User: What chemical problem does this site on the putative MarR family transcriptional regulator pose?

Reply: The largely helical surface mixes nonpolar side chains with several acids and an arginine. A binder has to cover the greasy parts without burying charged or polar groups that lack partners. Nothing here comes from an assay: structures and effects on binding are all model predictions.

User: These are the sequences.

Target: MDAEETQPVKHQSNSEPGSGDGQDLGPNLLYAIKQLELAIRSRMDTILRPAGITALQHTALTVLRRCDGLSSAELARTSFVTAQTMGEMIIALESRGLVSRRVDPHNRRQMPTSVTATGVELLDCYNAEVSALEEQMVSQLTLRKRGTLREYLHSCRAGLTGTEAH

Starting minibinder: SDDDETDEELRAALKKALRRVRILIEYYKKQKDEKFVRPLLERLPKHEKSKRVARIMKRIMKKYGPDGDILKILEAIAKKLEKALA

Each step makes replacements in the binder and is compared with the reference, the best design so far. What happens with Y27->L and L40->M?

Reply: Y27 hydrogen-bonds to the backbone of target R96 and rests on T118, while L40 lies against target L122, C125 and Y126. The pair ranks far worse, with no reliable binding pose. Leucine cannot make that hydrogen bond, but either replacement could be responsible.

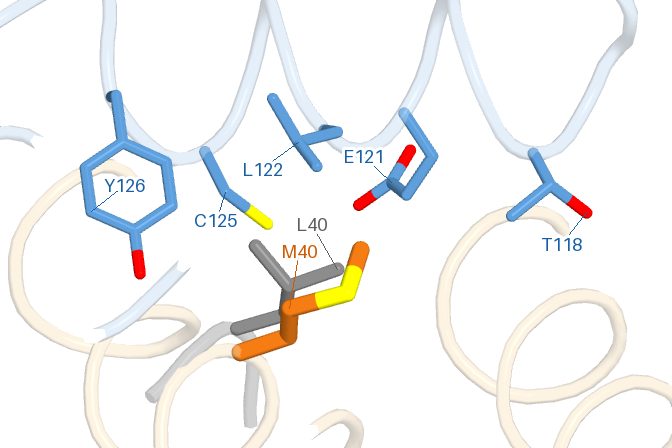
L40->M near target L122, C125 and Y126, with the old side chain gray, the new one orange and target residues blue. The close-ups each come from a single predicted structure, whose polar contacts are dashed; the description keeps to bonds found in a majority of the models.

User: What about R43->I alone?

Reply: R43, in the binder's second helix, lies along target C125 and Y126, hydrogen-bonds to Y126 and forms a salt bridge with E129. Predicted binding is much weaker, and the placement becomes uncertain. Isoleucine loses the polar contacts, and its branched shape may also fit poorly.

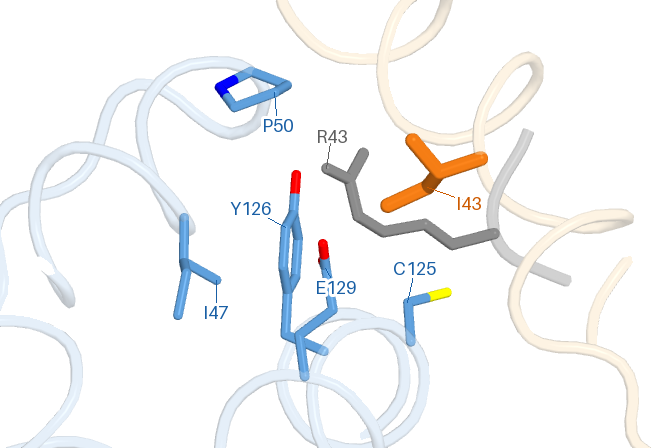
R43->I beside target C125, Y126 and E129.

User: And R20->Q with Q31->S?

Reply: Both are in the first helix. R20 leans on target E121 and pairs with its charge; Q31 only grazes target S95, R96 and G97. This step is predicted to destabilize the complex greatly, leaving no dependable pose. The lost salt bridge is a plausible cause, though it is not isolated.

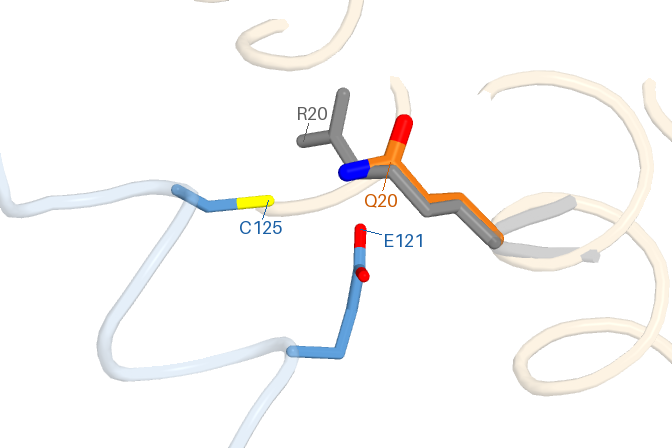
R20->Q near target E121 and C125.

User: How do F36->Y and L44->F fare?

Reply: F36 nestles among target A51, L98, T118 and L122, while L44 skims E121 and C125. The ranking is about the same. Y36 shifts to target A51, G52 and R96, and F44 presses on E121 and C125, but binder L24 loses E121 and H47 stops packing against C125. Gains and losses may cancel.

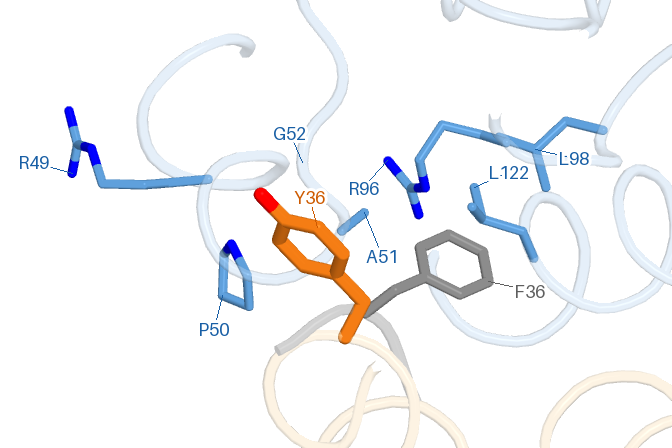
F36->Y among target A51, G52, R96, L98 and L122.

User: What of I23->T with R43->A?

Reply: I23 covers target A117 and T118, and R43 spans C125, Y126 and E129. Predicted binding is essentially unchanged. T23 keeps both partners, A43 touches only target C125, and nearby contacts shuffle. The salt bridge is dispensable here, which suggests that isoleucine's problem at 43 is shape or poorer helix formation.

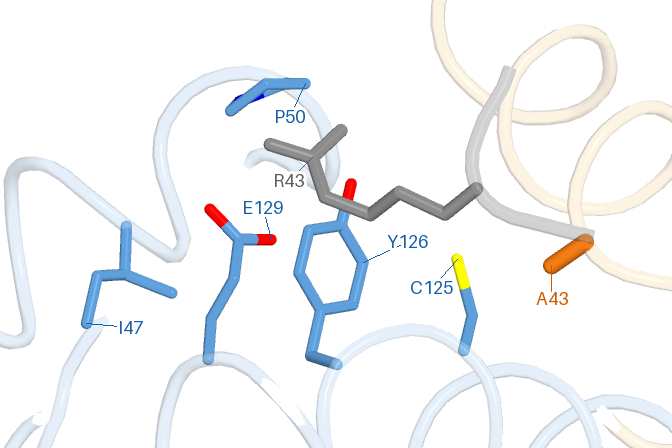
R43->A near target C125, Y126 and E129.

User: Suppose Y27->F comes with Q31->N?

Reply: Y27 bonds to the backbone of target R96, which Q31 only brushes. The pair is expected to hurt badly, and no trustworthy pose emerges. Phenylalanine keeps the ring but lacks the hydroxyl, pointing to that hydrogen bond, although N31 could contribute.

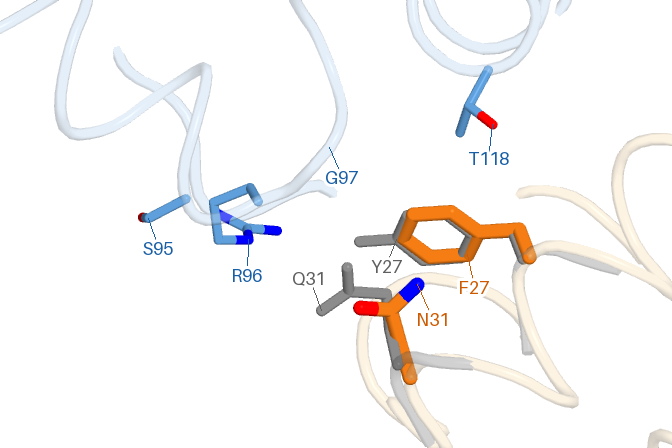
Y27->F and Q31->N near target S95, R96, G97 and T118.

User: What do I23->V and K46->R do?

Reply: I23 sits on target A117 and T118, and K46 hardly reaches E129. Together they are predicted to stabilize the complex, and become the reference. V23 keeps both contacts and R46 forms a salt bridge with target E129, while R43 loses its hydrogen bond to Y126. Arginine's reach may help, but the credit cannot be divided.

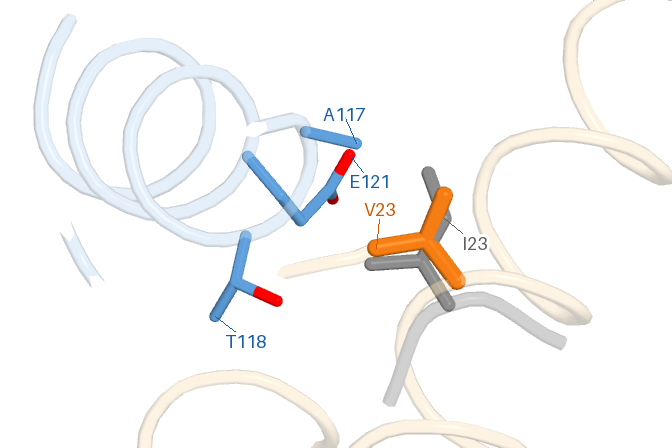
I23->V against target A117, T118 and E121.

User: And Q31->M with R43->P?

Reply: Q31 now has no lasting contact, while R43 lies on target C125 and Y126 and pairs with E129. This ranks far worse, without a credible pose. Proline lacks a backbone NH and probably disrupts the helix where it meets the target.

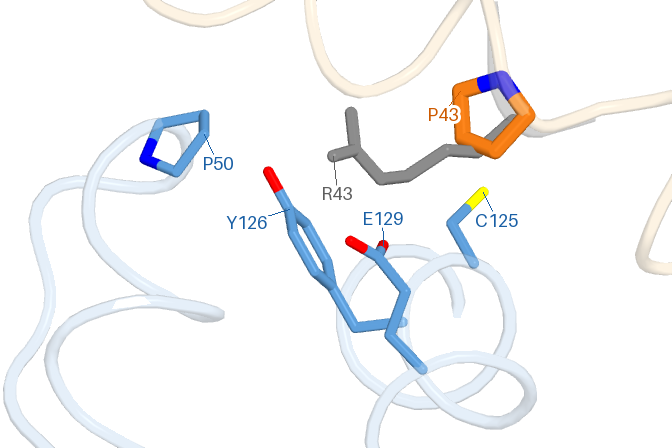
R43->P near target C125, Y126 and E129, with the variant overlaid on the earlier design's pose.

User: How about Y27->D and L44->N?

Reply: Y27 links target R96 and T118; L44 lightly touches E121 and C125. Predicted binding is far weaker, and the binder's position is unresolved. Aspartate is probably too short to stand in for tyrosine, and both new residues are poor helix formers.

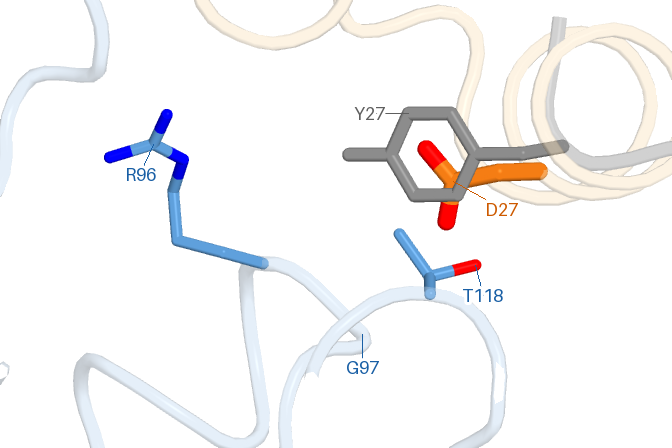
Y27->D near target R96, G97 and T118.

User: What follows from F36->K with R43->I?

Reply: F36 occupies the patch around target L98 and L122, and R43 reaches across C125 and Y126 to E129. The predicted destabilization is large, with no convincing pose. A charge likely suits that greasy patch poorly, but I43 already does such damage alone, so lysine's share is unknown.

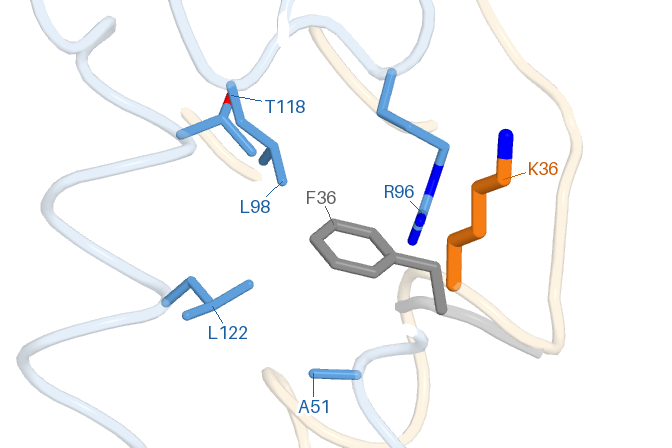
F36->K near target A51, L98, T118 and L122, overlaid on the earlier design's pose.

User: And Y27->F with R46->K?

Reply: Y27 holds the backbone of target R96, and R46 pairs with E129. The design ranks much worse and has no settled pose. Since the starting design accommodates K46, suspicion again falls on the missing hydroxyl.

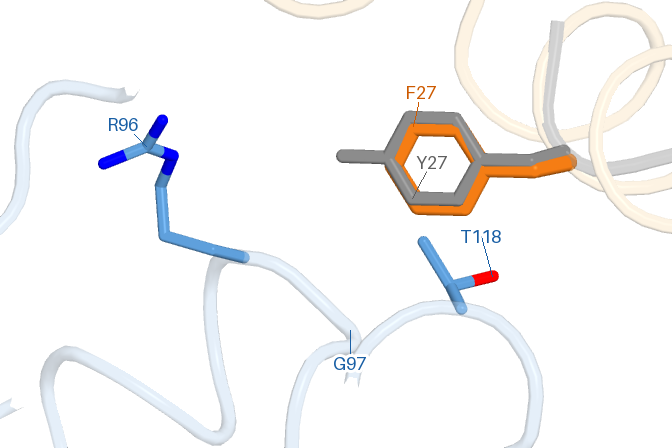
Y27->F beside target R96, G97 and T118.

User: What about P39->N and L44->M?

Reply: P39 rests on target P50, and L44 grazes E121 and C125. Predicted binding is stronger, so both join the reference. N39 keeps P50 and adds a hydrogen bond to target Y126; M44 settles against E121, which binder L24 leaves. The new bond, closer packing or removal of a helical proline could each contribute.

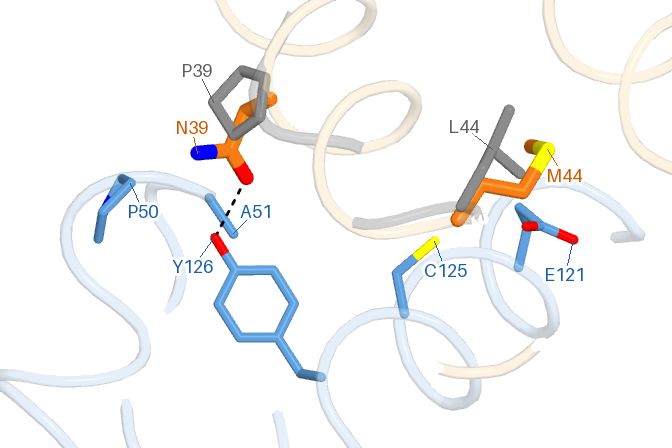
P39->N and L44->M near target P50, E121, C125 and Y126.

User: How does F36->Y go with L40->N?

Reply: F36 and L40 together cover target L122, with F36 also on L98 and L40 on C125 and Y126. These replacements are expected to hurt greatly, and the pose is in doubt. Y36 is tolerated alongside F44, so polar asparagine on this nonpolar surface is the likelier cause.

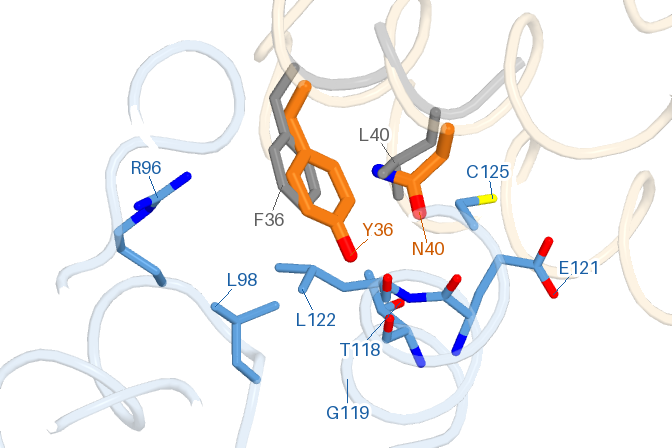
F36->Y and L40->N near target L98, L122 and C125, overlaid on the earlier design's pose.

User: And P45->A by itself?

Reply: P45, in the second helix, has no persistent target contact. The replacement is expected to help and enters the reference. A45 makes no steady contact either, but binder V23, Q31 and M44 gain packing on target E121, R96 and C125 respectively, while L40 loses Y126 and H47 loses D124. Alanine probably allows a more regular helix, reseating its neighbours.

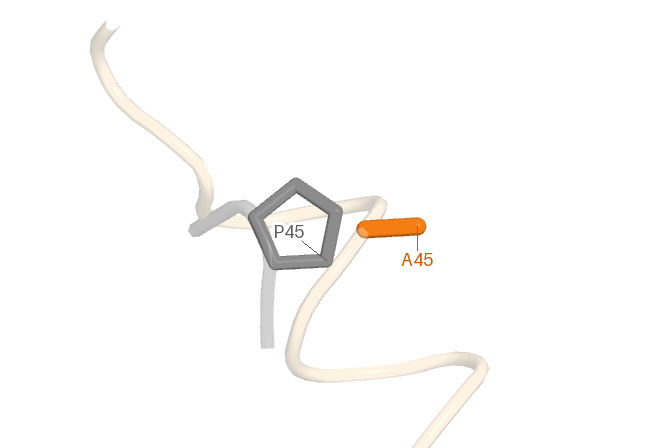
P45->A, with no target residue close enough to be drawn.

User: What happens with F36->Y and R46->K?

Reply: F36 touches target A51, L98, T118 and L122, while R46 now only brushes E129. The pair ranks worse. Y36 retains just L98 and L122, and K46 stays marginal. The added hydroxyl may keep the ring from seating fully in this setting.

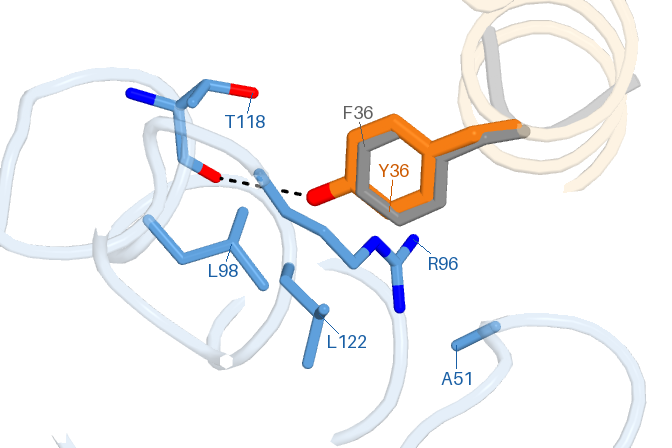
F36->Y among target A51, L98, T118 and L122.

User: And R46->E alone?

Reply: R46 is at the fringe of target E129. Predicted binding stays about level, and the reference stands. E46 has no steady contact. Tolerance of a reversed charge suggests that this position now matters little, making Y36 the likelier cause of the preceding loss.

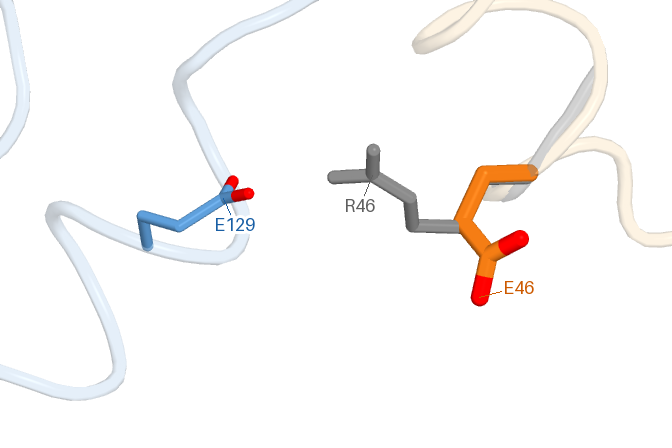
R46->E near target E129.

User: What about V23->Y with R43->K?

Reply: V23 lies on target A117, T118 and E121; R43 contacts C125 and bonds to Y126 and E129. The step is predicted to destabilize the complex severely. Y23 keeps only A117. K43 preserves the packing and salt bridge but loses the hydrogen bond to target Y126, and binder H47 gains one to E129. Since even alanine is tolerated at 43, tyrosine's bulk at 23 is the stronger suspect.

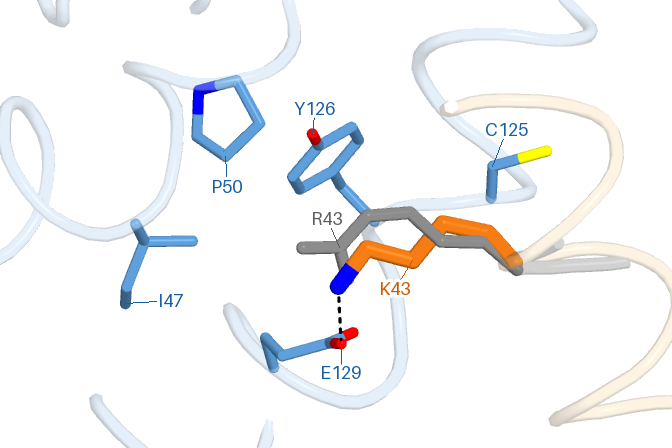
R43->K beside target C125, Y126 and E129.

User: Which design is best overall?

Reply: The one carrying I23->V, P39->N, L44->M, P45->A and K46->R. It ranks far better than the start, and its interface is predicted with confidence.

Its sequence is: SDDDETDEELRAALKKALRRVRVLIEYYKKQKDEKFVRNLLERMARHEKSKRVARIMKRIMKKYGPDGDILKILEAIAKKLEKALA

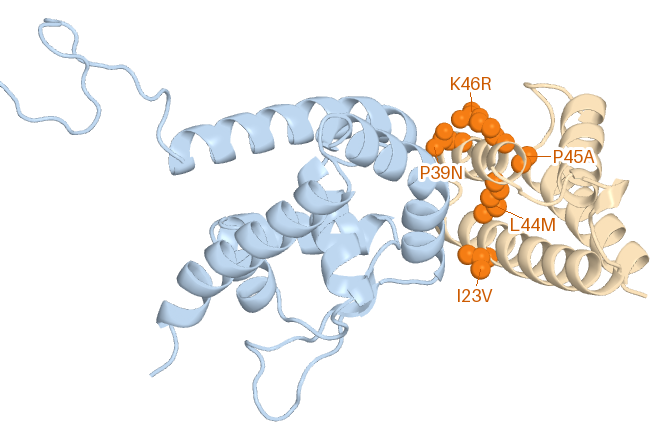
The final complex, with the target pale blue, the binder pale orange and side chains that differ from the start as orange spheres.

User: So what does this target want from a binder?

Reply: On the first helix, the predictions favor tyrosine at 27, bonded to the backbone of target R96, and a compact side chain such as valine at 23 over target A117 and T118. Arginines at 19 and 20 pair with target E121.

On the second helix, they favor phenylalanine at 36 and leucine at 40 over the nonpolar surface around target L98, L122 and C125. Asparagine at 39, bonding to target Y126, and methionine at 44, against E121 and C125, are favored as a pair, and alanine is preferred to proline at 45. Arginine at 43 suits target Y126 and E129, though alanine can be tolerated, and the charge at 46 seems to matter little.

They argue against isoleucine at 43. Less certainly, because those replacements come in pairs, they also disfavor losing the hydroxyl at 27 or the charge at 20, bulk at 23, polar groups at 36 or 40, and proline at 43.